# Interface mutations in a minibinder against a Pectobacterium CdiI protein

The target was the CdiI immunity protein domain-containing protein from Pectobacterium.

Target sequence: MSMIDIGKEICVYLTFSSINNEVVEIENFIKIIVDESENIGVRKSAIDNLLSRCHPKWLGDYYIEGVTYQEWTNLISRFYCSLNKFKTKLKD

Starting binder sequence: NSDNEKSAEKAGSLAARQIARMSLEEARQILRRLLRLFEPRMIIRFAVRKAAKSREEAERGIEEVLKAGEKSGEKAIDALIEFLKKAAQ

In silico complex, binder last:
């Protein structure tokens, strides 16, 4: 699954848990990250912001309806890995 | 687009299971967000297909919701909620 698809899945769970401010922020950073016309430093900073959210005391600290804590943290971990992979491609 | 099809399918499946158990106001808020996150036709198709008891019911439901959406996004949302609540009976 792509970074975009994993990020959208996270946003789906946040939406059904009524954590709408986080959804707006994640979507906005993804838009910056995928915008090939945007300054590469700005795109990398947006990736770093989302990486910092993939933390037990941030995204991991939300109560998410319909999934176990393990399922939720696994999804966050997959997002973390996809963000790092995308960031590496930008350096090339 | 195709990069978020799997997450849209997840959203549709969750909507089909959960919207019927929500208040109208809560259901509207969730669906407004989903229709901003994804292309609306994707969410409508996935949710209706997951909830419908037959292919014919699904195709009729999709057509009715999309037709309501020609008038406004809010009418599409209300039509989808009605379909999902009725399908859950």
């Amino acid at each position: 699954m792509s970074m975009i698809d994993i990020g959208k899945e996270i946003c789906v769970y946040l939406t059904f848990s009524s954590i709408n401010n986080e959804v707006v922020e994640i979507e906005n950073f993804i838009k910056i990250i995928v915008d090939e016309s945007e300054n590469i430093g700005v795109r990398k900073s947006a990736i770093d912001n989302l990486l910092s959210r993939c933390h037990p005391k941030w995204l991991g600290d939300y109560y998410i309806e319909g999934v176990t804590y393990q399922e939720w943290t696994n999804l966050i971990s997959r997002f973390y890995c996809s963000l790092n992979k995308f960031k590496t491609k930008l350096k090339d | 687009n195709s990069d978020n099809e799997k997450s849209a399918e997840k959203a549709g499946s969750l909507a089909a299971r959960q919207i019927a158990r929500m208040s109208l106001e809560e259901a509207r808020q969730i669906l407004r967000r989903l229709l901003r996150l994804f292309e609306p036709r994707m969410i409508i198709r996935f949710a209706v297909r997951k909830a419908a008891k037959s292919r014919e019911e699904a195709e009729r439901g999709i057509e009715e919701v999309l037709k309501a959406g020609e008038k406004s996004g809010e009418k599409a949302i209300d039509a989808l909620i009605e379909f999902l609540k009725k399908a859950a009976q």

All structures, and each mutation's effect on binding, were computed rather than measured.

## The helix faces opposite target Val12 and Phe16

The first variant carried I30L in binder helix 2, where Ile30 rested against target Phe16. It was flagged as probably binding far more loosely than the starting design, which remained the current lead. No reliable bound arrangement emerged. Because leucine matches isoleucine in size and is similarly hydrophobic, the result suggested that the position of the side-chain branch mattered here.

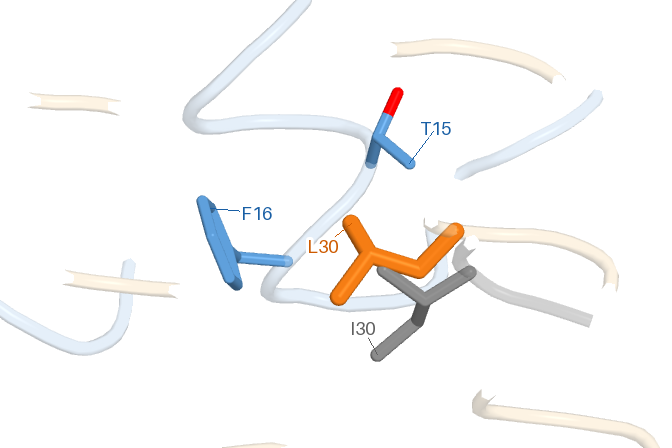
The I30L site with target Thr15 and Phe16, showing the old side chain in gray, the new one in orange and target residues in blue. These views use one predicted model apiece and draw its polar contacts as dashes; the text counts only contacts that most of the models share.

L34E placed a carboxylate one turn farther along helix 2, where Leu34 also contacted target Phe16. Put simply, the mutation was predicted to make the binder hold the target much less tightly. The complex could not be modelled with confidence. A likely cause was the cost of stripping water from a charged group to set it against an aromatic ring.

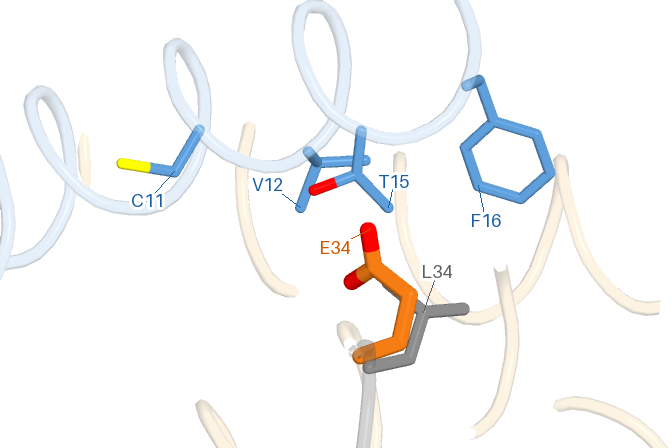
L34E laid onto the earlier design's pose, with target Cys11, Val12, Thr15 and Phe16.

In binder helix 1, A11I enlarged an alanine that lay against target Val12. Under this mutation, predicted binding was far worse, and the binder's placement became uncertain. Alanine allows helices to approach closely, and the bulkier isoleucine may have held them apart.

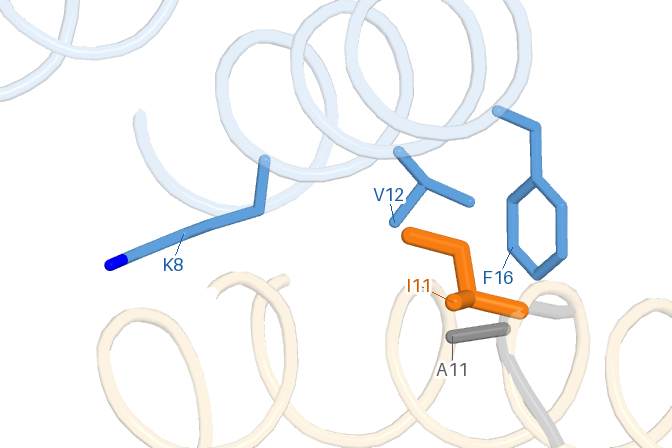
A11I superimposed on the earlier design's pose, with target Lys8, Val12 and Phe16.

## The target's amino terminus

K6E reversed the charge of binder Lys6, a helix 1 residue in contact with target Met1. By the model's reckoning, this variant was a weaker binder than the current lead. Glu6 only grazed Met1. Its shorter side chain probably offered less hydrocarbon to the methionine, and its negative charge may have been unfavorable near target Asp5.

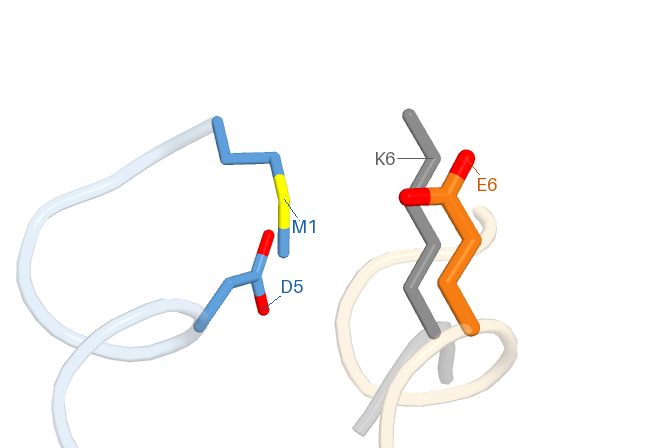
The K6E site beside target Met1 and Asp5.

## Helix 2 and the following loop

L34W substituted a large aromatic residue for binder Leu34, the helix 2 leucine against target Phe16. In the prediction, the mutant looked like a large step backward. It gave no dependable binding geometry. Since tryptophan failed as glutamate had, the site appeared to constrain shape as well as polarity.

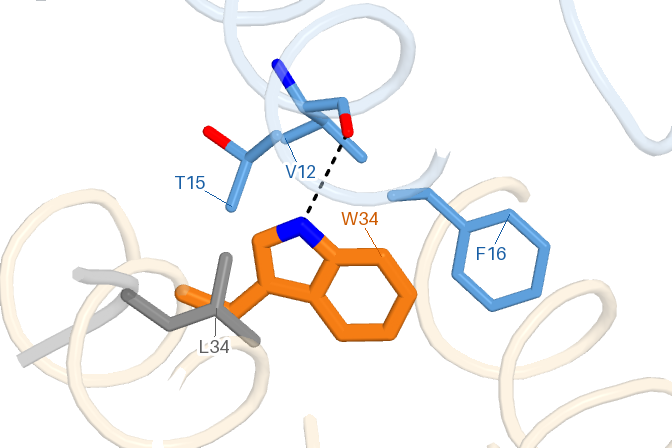
The L34W site with target Val12, Thr15 and Phe16.

F38Y added a hydroxyl to binder Phe38, which sat in the loop after helix 2 and touched target Lys8 and Val12. The variant was marked as probably a far looser binder than the current lead. Its position on the target was unresolved. The hydroxyl may have lacked either room or a hydrogen-bond partner, although no contacts were available to confirm this.

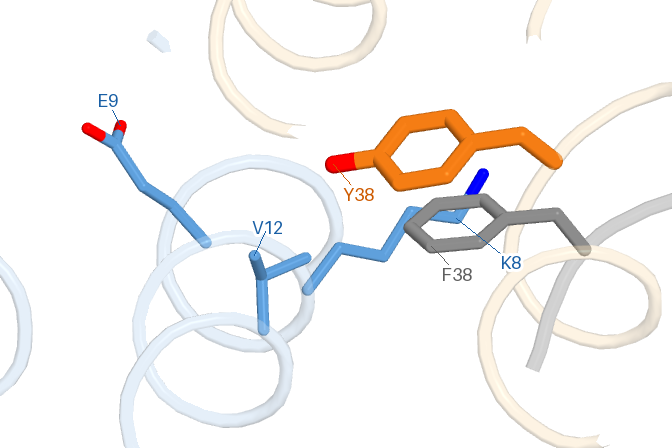
The F38Y site with target Lys8, Glu9 and Val12.

F38M exchanged the same ring, lying against target Lys8 and Val12, for a flexible thioether chain. In short, the binder was expected to adhere much less tightly. Met38 scarcely reached either target residue, and a new contact between binder Leu34 and target Val12 did not compensate. Together, the Phe38 variants pointed to a need for a broad, entirely nonpolar ring.

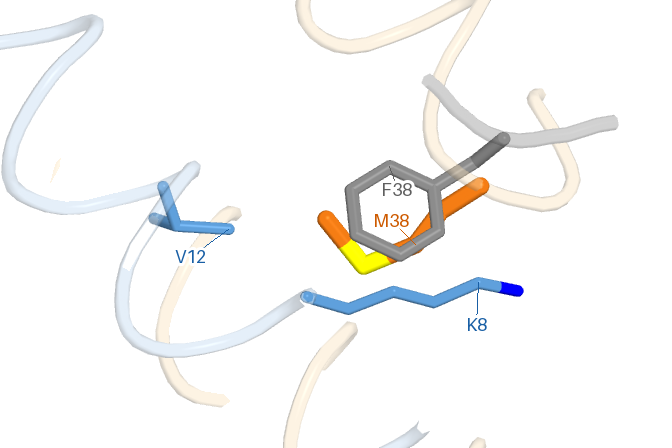
The F38M site with target Lys8 and Val12.

R33K retained the positive charge of binder Arg33, which extended from helix 2 across target Thr15 and Val23. With lysine there, computed binding was far worse, and no trustworthy complex was obtained. Charge alone evidently did not satisfy this position. Lysine may have fitted the surface around Thr15 poorly, but the size of the loss was unexplained.

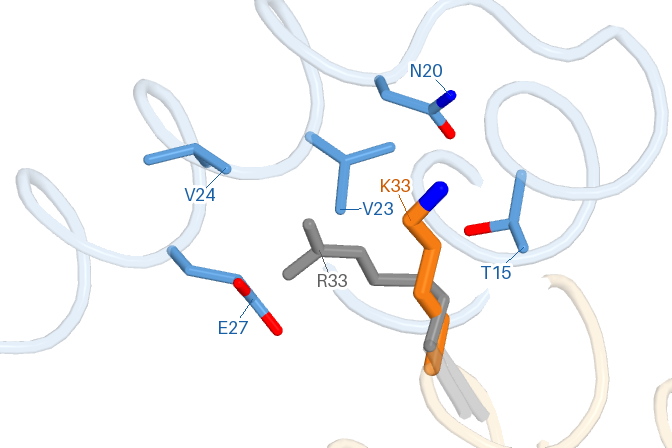
The R33K site with target Thr15, Asn20, Val23, Val24 and Glu27.

L37Q introduced an amide near the end of helix 2, where binder Leu37 contacted target Cys11 and Glu27 and formed a backbone hydrogen bond with target Lys8. The model rated this variant a weaker binder than the current lead. Gln37 kept the backbone bond and added a hydrogen bond to target Thr15, but lost the packing against Cys11 and Glu27. Binder Met22 also lost contact with target Phe16. The new polar interaction apparently did not repay the lost packing.

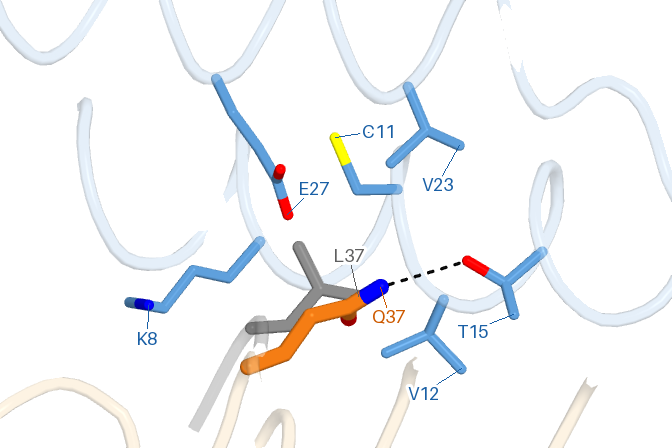
The L37Q site with target residues including Lys8, Cys11, Thr15 and Glu27.

## The target-facing side of helix 1

A11V put a small branched side chain in place of binder Ala11, opposite target Val12. The modelled mutant appeared to be a major setback, with no well-defined docking arrangement. Valine is smaller than isoleucine yet was also rejected, suggesting that this site had room for little more than a methyl group.

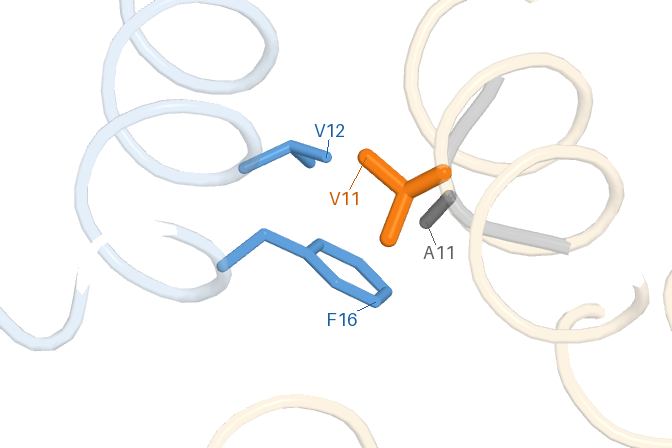
A11V laid onto the earlier design's pose, with target Val12 and Phe16.

A15E added length and negative charge at binder Ala15, which had only marginal contact with target Phe16. This variant was flagged as likely to bind far more loosely than the current lead. The binder could not be placed reliably. Glutamate may have crowded the phenylalanine or brought charge into its nonpolar surroundings, so a lightly contacting position was not necessarily free to vary.

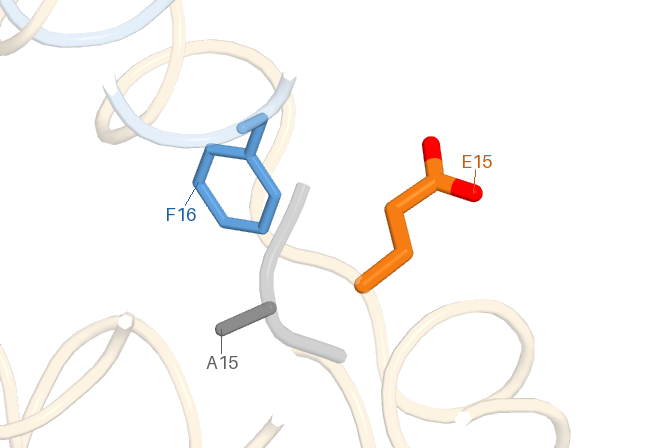
A15E superimposed on the earlier design's pose, beside target Phe16.

S7V removed the hydroxyl of binder Ser7, a residue that made side-chain and backbone hydrogen bonds with target Asp5 and touched target Lys8 and Glu9. Put simply, the mutation was predicted to make the binder grip more tightly, and the variant became the current lead. Val7 lost the hydrogen bonds but nestled against Asp5, Lys8 and Glu9. Charged residues also present methylene groups, and covering these was probably worth more than hydrogen bonds for which water could compete.

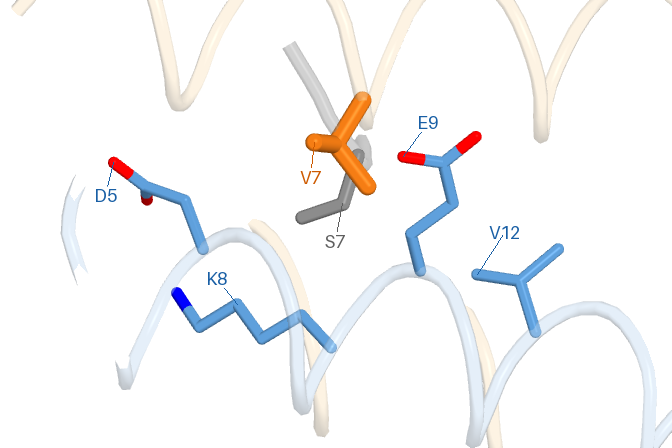
The S7V site with target Asp5, Lys8, Glu9 and Val12.

## Contacts around target Phe16 and Lys8

M22F was added to the S7V lead, in which Met22, in the loop between binder helices 1 and 2, only brushed target Phe16. Under M22F, predicted binding was better, and this variant became the current lead. Phe22 lay against Phe16, plausibly supplying a firmer aromatic contact. Binder Arg21 gained a hydrogen bond to the Phe16 backbone, and binder Arg33 gained hydrogen bonds to target Thr15 and Asn20 while giving up a salt bridge to target Glu27. Binder Asp3 and Lys10 lost contact with target Asp5 and Glu9, respectively, so the effect extended beyond the loop.

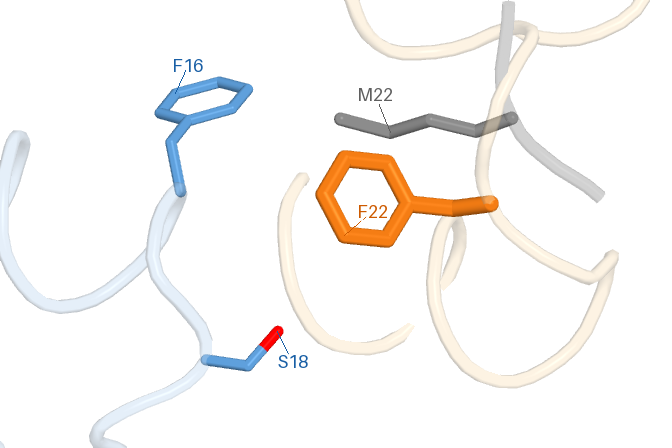
The M22F site with target Phe16 and Ser18.

N4Y changed binder Asn4, near the start of helix 1, which hydrogen-bonded to target Lys8 in the current lead. On balance, the mutant's predicted binding looked about the same, and it was not carried forward. Tyr4 leaned against Lys8 instead of hydrogen-bonding to it, and binder Arg21 gained a salt bridge to target Glu65. The gains and losses seemed roughly to cancel.

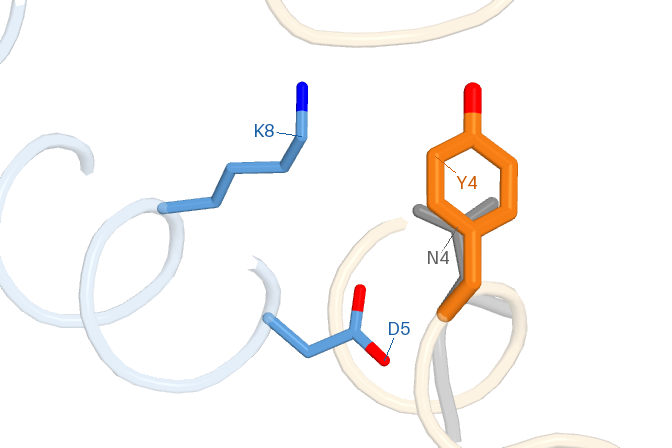
The N4Y site with target Asp5 and Lys8.

L34V shortened binder Leu34, which still contacted target Phe16. The variant was judged probably looser in binding than the current lead. Val34 touched target Val12, Thr15 and Phe16, while binder Lys10 gained contact with target Tyr13, a hydrogen bond to the backbone of target Gly66 and a salt bridge to target Glu71. Binder Asp3 was no longer close to the like charge of target Asp5, but binder Asn4 and Val7 both lost their interactions with target Lys8. The shorter branched residue may have shifted the binder's seating, with the new contacts failing to make up for those lost.

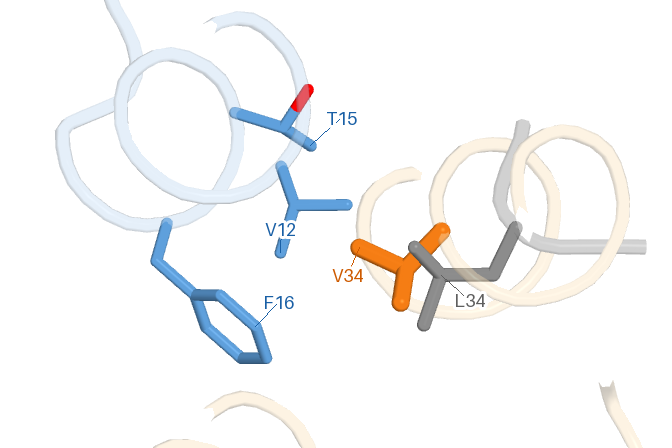
The L34V site with target Val12, Thr15 and Phe16.

F22I replaced the binder's loop phenylalanine, which lay against target Phe16, with a branched aliphatic residue. In brief, the binder was expected to hold on less tightly. Ile22 made no persistent contact with the target, and the hydrogen bonds from binder Arg21 to the Phe16 backbone and from binder Arg33 to target Thr15 disappeared. As with methionine, hydrophobicity seemed insufficient without the ring's reach and flat face.

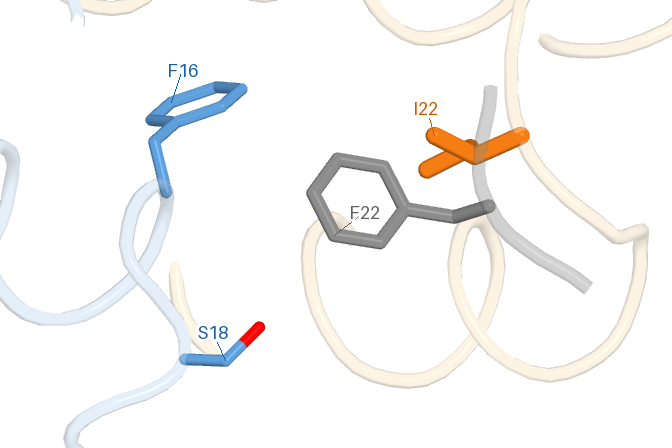
The F22I site with target Phe16 and Ser18.

L34Q set a neutral polar side chain where binder Leu34 met target Phe16. With this mutation, modelled binding was worse. Gln34 still touched Phe16, binder Ala15 now did too, and binder Lys10 gained contact with target Glu9. Binder Arg33 traded its hydrogen bonds to target Thr15 and Asn20 for a salt bridge to target Glu27. Partly burying an amide probably carried a cost, consistent with leucine outperforming every replacement tried here.

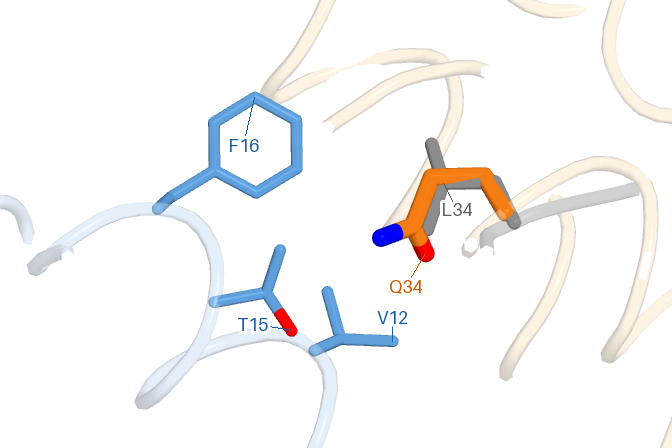
The L34Q site with target Val12, Thr15 and Phe16.

## Helix 2 opposite target Thr15 and Glu27

R36Y replaced binder Arg36, which formed a salt bridge from helix 2 to target Glu27. By the model's estimate, this variant bound more weakly than the current lead. Tyr36 hydrogen-bonded to target Lys31 instead. Binder Arg33 paired with Glu27 and lost its hydrogen bonds to target Thr15 and Asn20, while binder Lys10 gained contact with target Glu9. The neutral hydrogen bond was probably a poor substitute for the original charge pair.

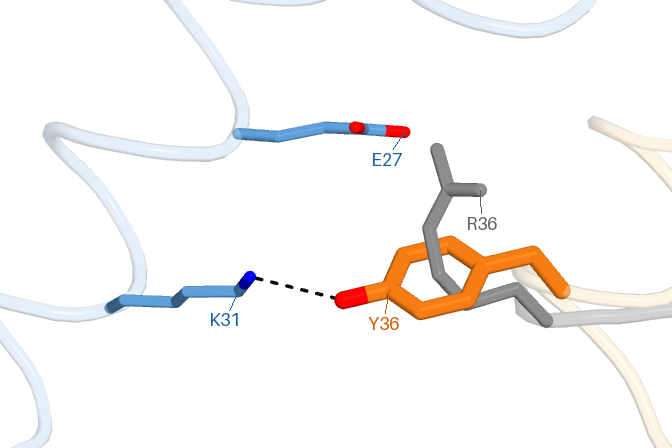
The R36Y site with target Glu27 and Lys31.

R33T shortened binder Arg33, which in the current lead hydrogen-bonded to target Thr15 and Asn20 and lay across target Thr15 and Val23. In the prediction, the mutant looked like an improvement, and it became the current lead. Thr33 simply rested against Thr15. Binder Leu37 regained contact with target Cys11, while binder Arg21 lost its hydrogen bond to the backbone of target Phe16. A compact residue may have let helix 2 settle without the cost of immobilizing a long arginine or lysine chain, although the contacts alone did not explain the gain.

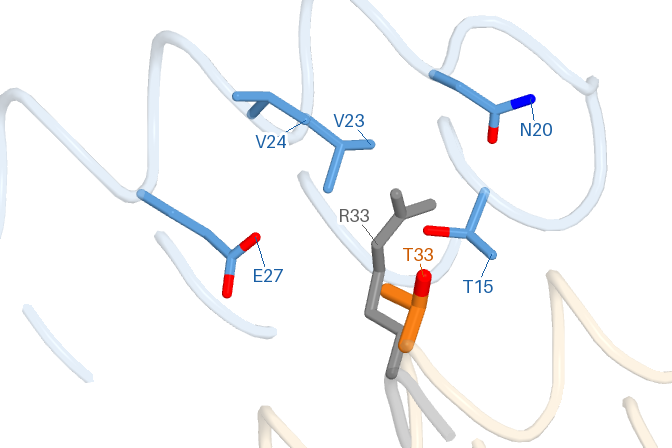
The R33T site with target Thr15, Asn20, Val23, Val24 and Glu27.

## The complete interface

The best design overall combined S7V, M22F and R33T. It was predicted to bind far better than the starting design, and its interface was modelled with confidence.

Final binder sequence: NSDNEKVAEKAGSLAARQIARFSLEEARQILRTLLRLFEPRMIIRFAVRKAAKSREEAERGIEEVLKAGEKSGEKAIDALIEFLKKAAQ

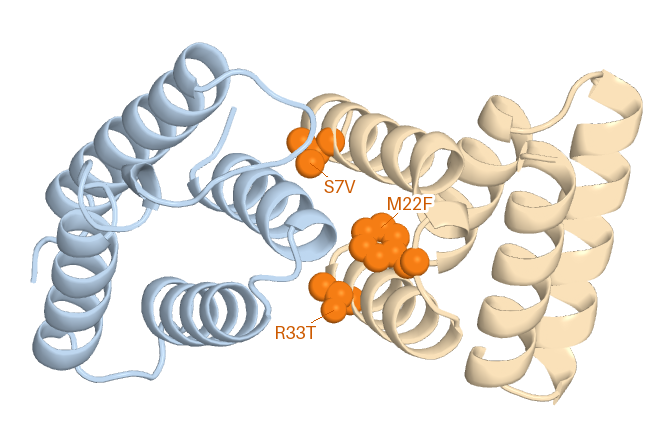
The whole final complex, with the target in pale blue, the binder in pale orange and side chains that differ from the start as orange spheres.

The predictions favored a closely fitted, largely nonpolar surface around target Phe16, formed by binder Leu14, Gln18, Phe22, Ile30 and Leu34. Phenylalanine was preferred at position 22, isoleucine at 30 and leucine at 34, while Leu14 and Gln18 were not varied. Target Val12 was best matched by the binder's small Ala11 and the unsubstituted ring of Phe38, and binder Leu37 suited the surface at target Cys11 and Glu27.

Around this core, the predictions favored compact side chains at binder positions 7 and 33, with valine against target Lys8 and Glu9 and threonine against target Thr15. They also favored keeping binder Arg36 opposite target Glu27, whereas binder position 4 accepted either asparagine or tyrosine. The binder changes to avoid were added bulk at 11, glutamate at 6, 15 or 34, glutamine at 34 or 37, and lysine at 33. Even conservative substitutions at 30 and 38 were strongly disfavored, suggesting that this target rewards side-chain fit more than general hydrophobicity or additional hydrogen bonds.